Designing a small helical binder for an EthD domain protein

Our target is an EthD domain-containing protein from an Acidobacteriota bacterium. The site we are looking at is mostly helical, with a loop along one edge, and it mixes nonpolar patches with charged side chains.

The target sequence, which may be just one domain of the protein, is: MRARQGDRLMSSNSKVTPAIRRRTLIGLAGLAASASALKMAWGAEPGPFVIKRASLLQRKPGISHEEFVKHWVEIHAPMARACPGIGRYALTIVKSASTRKDVAPYEIQVDGIAELWFKSQADFDAYSNSAATKRLRDDGATFIGREIDFITEEQVIIS

We start from a 63-residue minibinder with this sequence: MSAGRTFYNSLKEVLELGGKLSPEYQERYEVLEEEADEEFFELFDRDPAAFFAELRRRVRRRR

Predicted structure:
Amino acid sequence: MRARQGDRLMSSNSKVTPAIRRRTLIGLAGLAASASALKMAWGAEPGPFVIKRASLLQRKPGISHEEFVKHWVEIHAPMARACPGIGRYALTIVKSASTRKDVAPYEIQVDGIAELWFKSQADFDAYSNSAATKRLRDDGATFIGREIDFITEEQVIIS
Amino acid sequence: MSAGRTFYNSLKEVLELGGKLSPEYQERYEVLEEEADEEFFELFDRDPAAFFAELRRRVRRRR
Repeated sequence: MRARQGDRLMSSNSKVTPAIRRRTLIGLAGLAASASALKMAWGAEPGPFVIKRASLLQRKPGISHEEFVKHWVEIHAPMARACPGIGRYALTIVKSASTRKDVAPYEIQVDGIAELWFKSQADFDAYSNSAATKRLRDDGATFIGREIDFITEEQVIIS
Repeated sequence: MSAGRTFYNSLKEVLELGGKLSPEYQERYEVLEEEADEEFFELFDRDPAAFFAELRRRVRRRR
């Protein structure tokens, strides 16, 4: 029997190297000003993420996959914006599942994979302990029936 | 707190954060705000499918 490693849905920059927009090397005196202008013009560059939390989510009994997704996208995700510490948040909606004949399957029912990235332990702790995050967890219990959470480390091979 | 009231509070929070609810959730929010009592909110805990079926019925009635 083989773990369903092909179901890894994560695609992000987890290495220490941040995704840095290219800068022109016009001169050292202009570098600080150019870097500030580039960050404002191109948006904030993501810093390196050191913690990724991934969660497998199964819908609450009595609601459909479609209702689960609608609540997650339209209610839960907007509430997450009030939480401190989150560096990146992605909703990975399960569209289908398959198995291999050469590897023993798991039987799983996963409606979504929640992916949260944090730039530091301090950011993760701020997230974990905030009142906004408590409300987010309470909301989660209204549409999530089963959940398992993983603290993970990404090894980015192709970006 | 009941799951039904938590659901209602979540819709309310989206609005308080400056977001907008889709038409379906906006209609649900208005029905919950105007008509729901604690026994209806507690129905969610016992039978989520029945809660949402009744909520849909009340939304249709208002139209």

On the target, a helical stretch from Glu67 to Ala82 presents Lys70, His71, Glu74, Ile75, Pro78 and Met79. Another supplies Arg135, Asp138, Asp139 and Thr142, and the loop runs from Lys60 to Ile63. Every structure and every effect on binding here is a computer prediction, not a measurement. Mutations are always in the binder, and we compare each variant with the parent, meaning the best design so far.

1. We begin with p.Val14Tyr and p.Arg28Lys. Val14, in the binder's first helix, rests against the target's Ile75 and Pro78, while Arg28, in the second, forms a salt bridge with the target's Glu67. The variant is predicted to bind far worse, and it has no reliable placement on the target. Lysine keeps the positive charge, so the bulky tyrosine is the more natural suspect, but the pair cannot tell us that for certain.

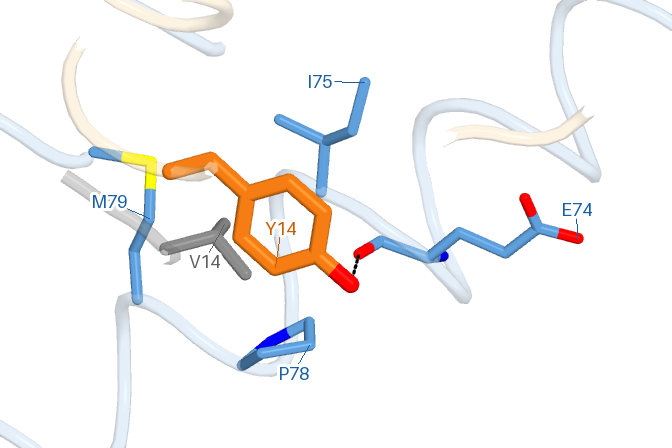
Binder mutation p.Val14Tyr near target Glu74, Ile75, Pro78 and Met79, with the old side chain gray, the new one orange and target residues blue. Throughout, dashed lines are the polar contacts of just the one model drawn; the text counts only contacts that most of the models share.

2. Now take p.Leu17Met with p.Tyr25Glu. Leu17, in the first helix, touches the target's Ala82. Tyr25, in the second, lies against the target's Lys70, Glu74 and Ile75 and hydrogen-bonds to the backbone of His71. Predicted binding is much worse. The binder adopts a different pose, in which Met17 has no stable contact and Glu25 pairs with the target's Arg81. A new salt bridge apparently cannot replace the original fit.

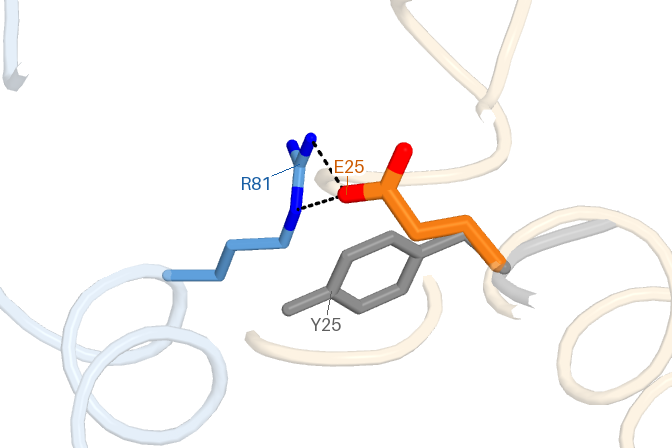
Mutation p.Tyr25Glu and target Arg81, with the parent overlaid on the variant's pose.

3. Here both mutations, p.Ser10Met and p.Val14Met, fall in the first helix. Ser10 sits against the target's Met79 and Asp139 and hydrogen-bonds to the latter, and Val14 covers Ile75 and Pro78. This variant is predicted to bind far worse, with no dependable pose. Long side chains may crowd a face where short ones fit closely, and methionine also lacks serine's hydroxyl.

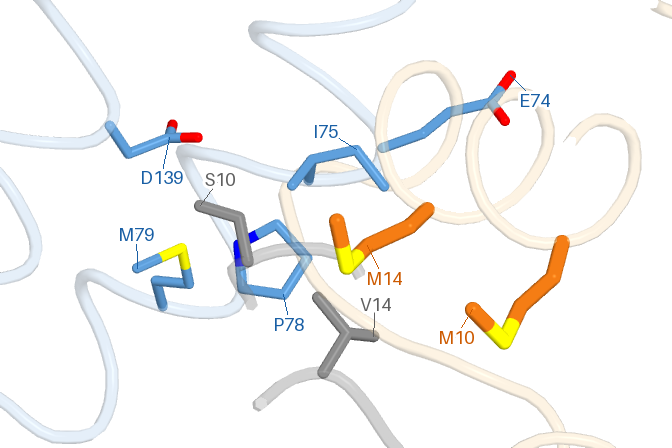
Mutations p.Ser10Met and p.Val14Met, overlaid on the parent's pose, with target Ile75, Pro78, Met79 and Asp139.

4. Consider p.Leu11Arg, at a first-helix leucine that leans on the target's Ile75. The prediction is for much worse binding. Arg11 still touches Ile75 and adds a hydrogen bond to the target's His71, and binder Ser22 gains one to Lys70. However, binder Pro48 and Ala49 lose hold of the target loop. Putting a charge into a nonpolar contact probably costs more than those hydrogen bonds repay.

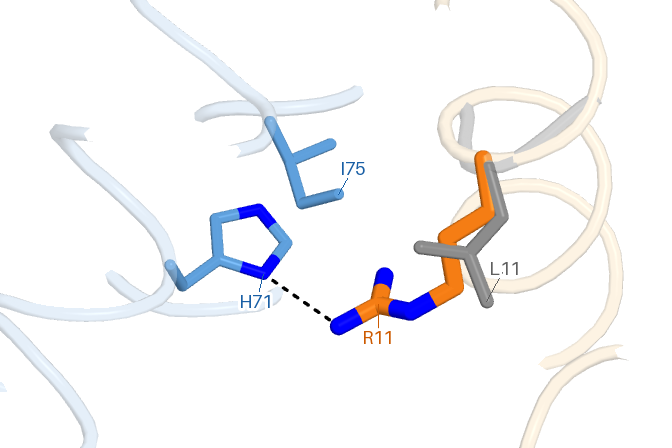
Mutation p.Leu11Arg beside target His71 and Ile75.

5. With p.Glu13Asp we shorten an acid in the first helix. The glutamate lies along the target's Met79 and makes a salt bridge with Arg135. The variant is predicted to bind worse. Asp13 only grazes those residues, and the salt bridge is gone. The charge is unchanged, so reach is likely what matters.

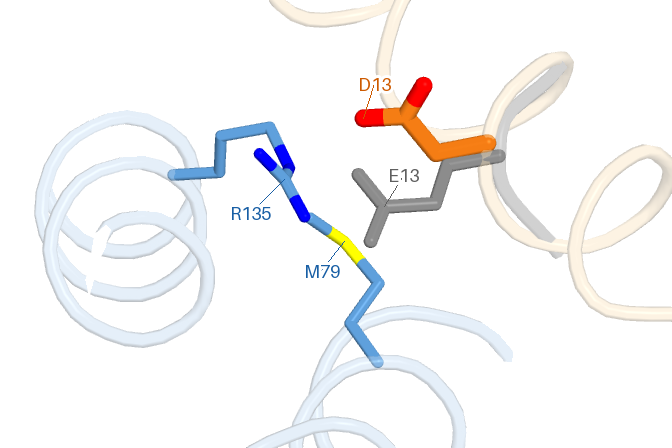
Mutation p.Glu13Asp with target Met79 and Arg135.

6. We move to the fourth helix for p.Phe52His, where the phenylalanine contacts Ile63 in the target loop. It is predicted to bind about as well as the parent. His52 merely brushes the target's Ile63 and Glu67, while binder Arg56 picks up a salt bridge with Glu67. That gain may offset the lost packing. We keep phenylalanine.

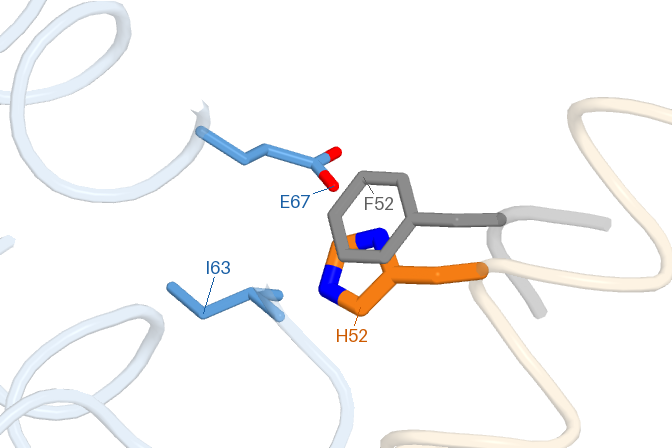
Mutation p.Phe52His near target Ile63 and Glu67.

7. Next come p.Leu21Phe and p.Phe52Ile. Leu21, in the loop after the first helix, hardly reaches the target's Ile75, and Phe52 rests on Ile63. Together they are predicted to bind far worse, and no trustworthy pose emerges. Such modest contacts do not explain so large a loss. Either mutation might disturb the binder's own packing.

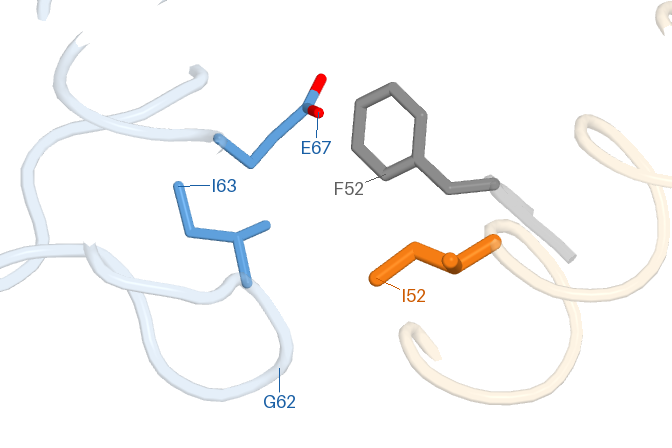
Mutation p.Phe52Ile, overlaid on the parent's pose, with target Gly62, Ile63 and Glu67.

8. In p.Phe7Met we replace a first-helix ring that lies against the target's His71. Binding is predicted to be worse. Met7 leaves His71 and only skims Thr142. Binder Ser22 gains a hydrogen bond to Lys70, but Arg28 loses its salt bridge, and Pro48 and Ala49 come off the target loop. The rigid ring seems to help seat the whole binder in a way that a flexible chain does not.

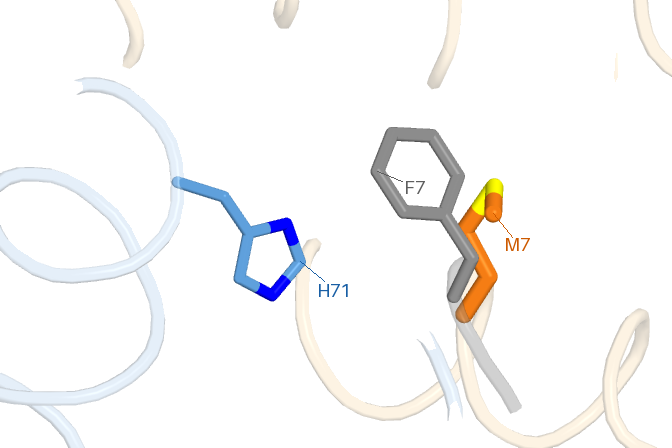
Mutation p.Phe7Met beside target His71.

9. This variant combines p.Thr6Ile and p.Pro48Ile. Thr6, in the first helix, meets the target's Asp138 and Thr142, and Pro48, in the fourth, meets Lys60. The pair is predicted to bind better, so it becomes our parent. Ile6 keeps the threonine's partners. Ile48 now settles on the target's Gly62 and Ile63, while binder Phe44 releases Lys60 and Ala49 eases off Gly62. Added nonpolar surface plausibly improves the packing, though we cannot divide the credit between the mutations.

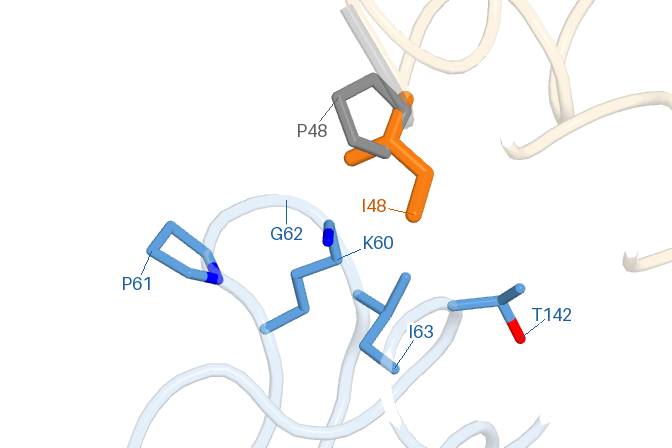
Mutation p.Pro48Ile with the target loop from Lys60 to Ile63, and Thr142.

10. On that background we make p.Arg28Phe, replacing the second-helix arginine that pairs with the target's Glu67. The variant is predicted to bind better and takes over as parent, carrying Ile6, Phe28 and Ile48. Phe28 itself makes no lasting target contact. Instead, binder Arg56 takes up the salt bridge with Glu67, and Ser22 hydrogen-bonds to the target's Lys70, which binder Glu24 gives up. The benefit therefore looks indirect, perhaps coming from a shift in how the helices sit.

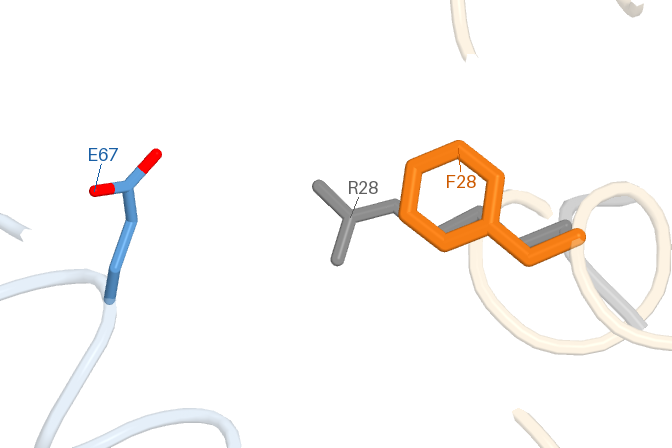
Mutation p.Arg28Phe near target Glu67.

11. Now we pair p.Val14Tyr with p.Tyr25Gln. Val14 still covers the target's Ile75 and Pro78. Tyr25 spans Lys70, His71, Glu74 and Ile75, keeping its hydrogen bond to the His71 backbone. Predicted binding is far worse, and the binder's position becomes uncertain. Glutamine can form hydrogen bonds but lacks the ring's broad surface, and tyrosine may again be too large at position 14.

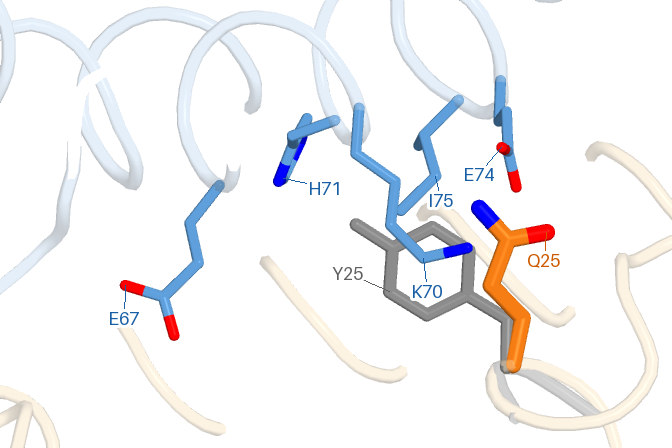
Mutation p.Tyr25Gln, overlaid on the parent's pose, with target Lys70, His71, Glu74 and Ile75.

12. At the same positions we try p.Val14Met and p.Tyr25Leu, replacing the valine over the target's Pro78 and the tyrosine along His71, both of which touch Ile75. This combination is also predicted to bind much worse, without a convincing pose. Both new residues are nonpolar, which suggests that this patch needs particular shapes, and perhaps the tyrosine's hydrogen bond too.

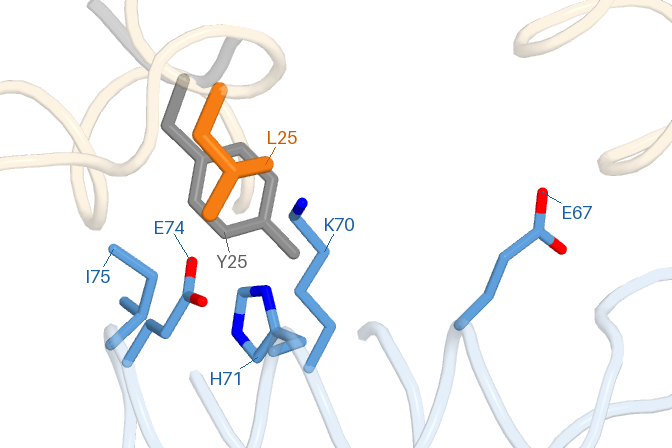
Mutation p.Tyr25Leu with target Lys70, His71, Glu74 and Ile75.

13. The mutations here are p.Tyr25Gly and p.Arg56Gln. Tyr25 covers the target helix from Lys70 to Ile75, and Arg56, in the fourth helix, pairs with Glu67. The variant is predicted to bind far worse, and it cannot be placed reliably. Glycine removes the entire side chain and may loosen the binder's helix, while glutamine cannot form a salt bridge. Either could contribute.

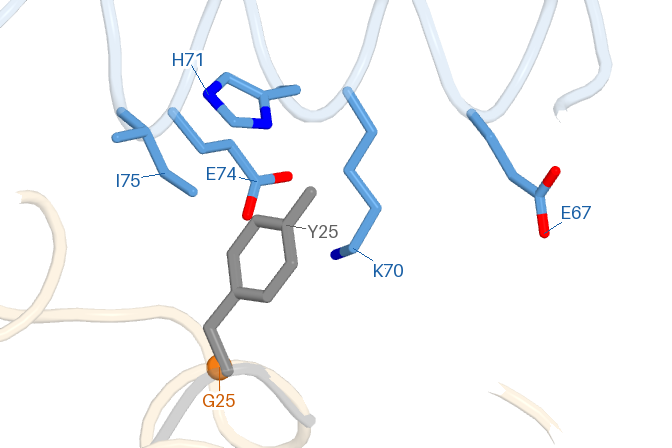
Mutation p.Tyr25Gly, overlaid on the parent's pose, with target Glu67, Lys70, His71, Glu74 and Ile75.

14. Take p.Glu13His with p.Tyr25His. Glu13 engages the target's Met79 and Arg135, and Tyr25 lies over His71 and its neighbours. Much worse binding is predicted, again with no settled pose. His13 lacks the negative charge that suits Arg135, and His25, although aromatic, is shorter than tyrosine. Notice that every replacement of Tyr25 so far comes with a second mutation, so its importance is inferred from the pattern.

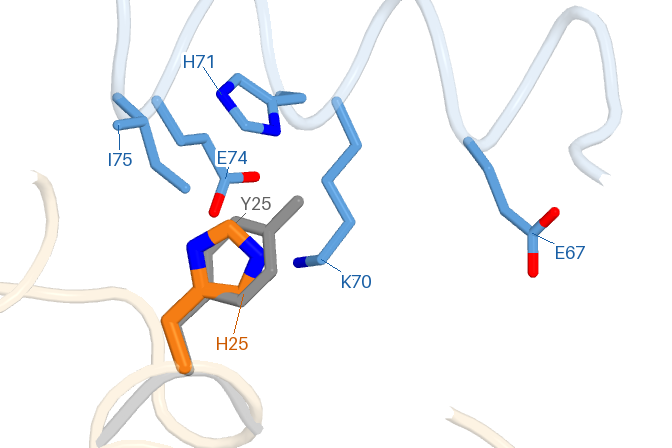
Mutation p.Tyr25His, overlaid on the parent's pose, with target Lys70, His71, Glu74 and Ile75.

15. Back in the first helix, we make p.Ala3Asn and p.Leu11Phe. Ala3 scarcely touches the target's Thr142, and Leu11 sits on Ile75. Predicted binding is essentially unchanged, so the parent stays. Asn3 now lies against Thr142 and Phe11 holds Ile75, while binder Glu24 and Phe52 regain contact with the target's Lys70 and Ile63, respectively. Position 11 seems to accept a larger nonpolar group, and extra contacts need not improve a design.

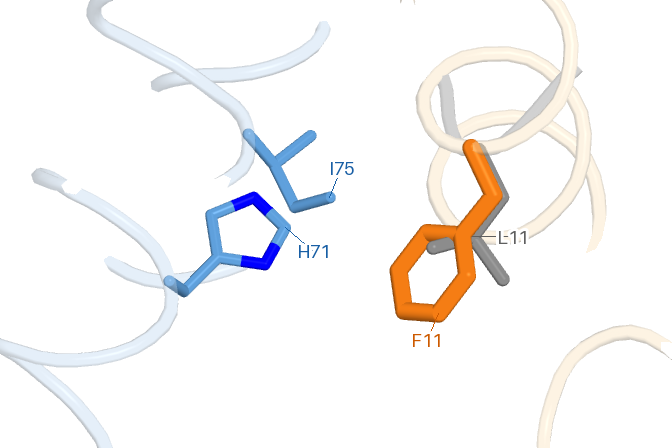
Mutation p.Leu11Phe beside target His71 and Ile75.

16. We return to p.Ser10Met, this time with p.Ala49Gln. Ser10 touches the target's Met79 and hydrogen-bonds to Asp139, whereas Ala49, in the fourth helix, only brushes Gly62. This variant is predicted to bind far worse and has no credible pose. Met10 also appears in variant 3, with a similar result, which points toward a need for a small polar residue there without isolating it.

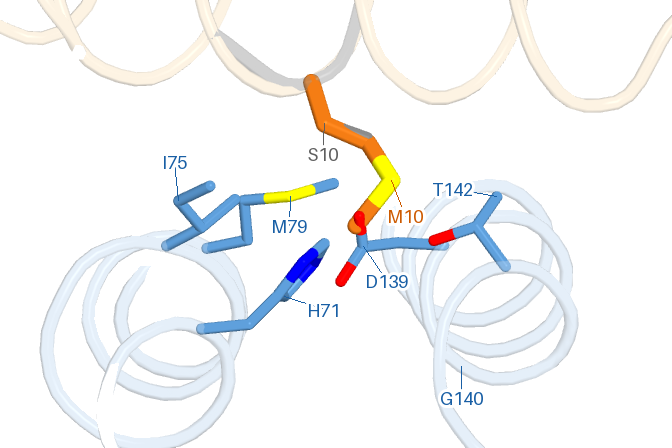
Mutation p.Ser10Met, overlaid on the parent's pose, with target Ile75, Met79, Asp139 and Thr142.

17. Now consider p.Leu11Ser and p.Phe44Leu. Leu11 contacts the target's Ile75, and Phe44, in the third helix, contacts Thr142. The pair is predicted to bind much worse. Ser11 hardly reaches Ile75, and Leu44 makes only glancing contact with Lys60 and Thr142. Both side chains shrink, so lost nonpolar packing is the likely cause, in unknown shares.

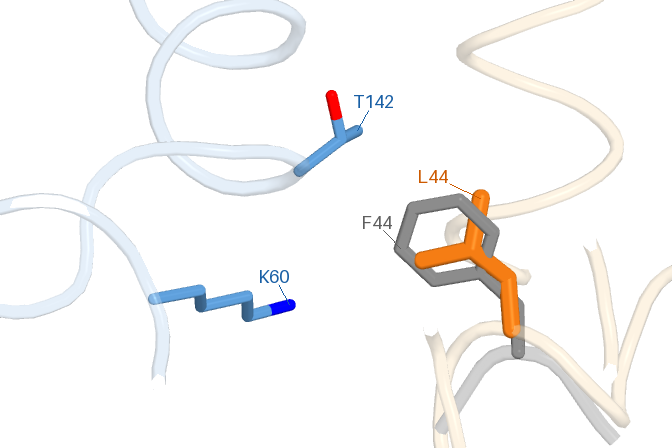
Mutation p.Phe44Leu near target Lys60 and Thr142.

18. Here we have p.Ala3Gly and p.Arg56Lys. Ala3 lies at the fringe of the target's Thr142, and Arg56 forms the salt bridge with Glu67. The variant is predicted to bind about the same, and we retain the parent. Gly3 remains marginal, and Lys56 preserves the salt bridge. Either long, positive side chain appears to serve.

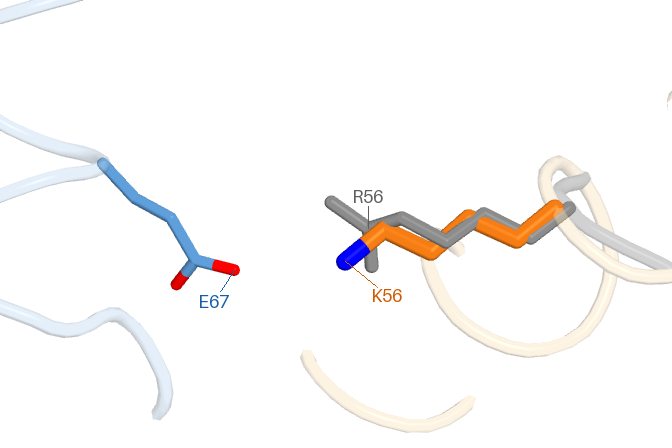
Mutation p.Arg56Lys with target Glu67.

19. With p.Ser22Asn we change the loop between the binder's first and second helices, where the serine hydrogen-bonds to the target's Lys70 and Glu74. It is predicted to bind worse. Asn22 loses those bonds and only grazes its partners, although binder Glu24 recovers its salt bridge with Lys70. The compact hydroxyl probably fits a geometry that the longer amide cannot match.

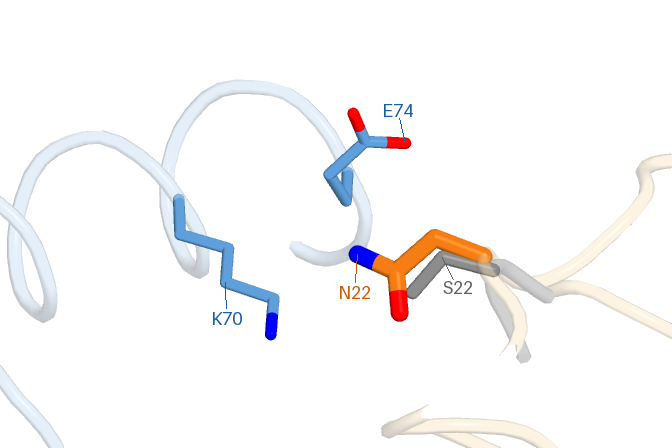
Mutation p.Ser22Asn beside target Lys70 and Glu74.

The best design overall is variant 10, carrying p.Thr6Ile, p.Arg28Phe and p.Pro48Ile. It is predicted to bind far better than the starting design, and its interface is modelled with confidence.

Its sequence is: MSAGRIFYNSLKEVLELGGKLSPEYQEFYEVLEEEADEEFFELFDRDIAAFFAELRRRVRRRR

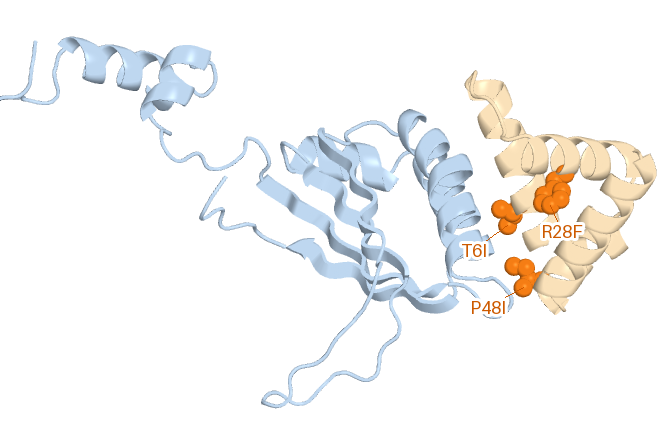
The final complex, with the target pale blue, the binder pale orange and side chains that differ from the start shown as orange spheres.

So what does this target want? The predictions favor a close nonpolar fit around its His71, Ile75 and Pro78. On the binder, that means an aromatic ring at position 7, leucine or phenylalanine at 11, a compact valine at 14 and tyrosine at 25, with its hydrogen bond to the target backbone. Around that centre, they favor polar residues of matching length: Ser10 for the target's Asp139, Glu13 for Arg135, Ser22 for Lys70 and Glu74, and arginine or lysine at 56 for Glu67. The evidence for positions 10, 14, 25 and 56 comes only from paired mutations.

At the edges, the predictions favor the binder's Ile6 and Ile48 as a pair, against the target's Thr142 and its loop respectively, with Phe44 retained and Phe28 helping indirectly. They argue against charge at position 11, bulk at 10 or 14, a shorter acid at 13, an amide at 22, and giving up the rings at 7 or 25.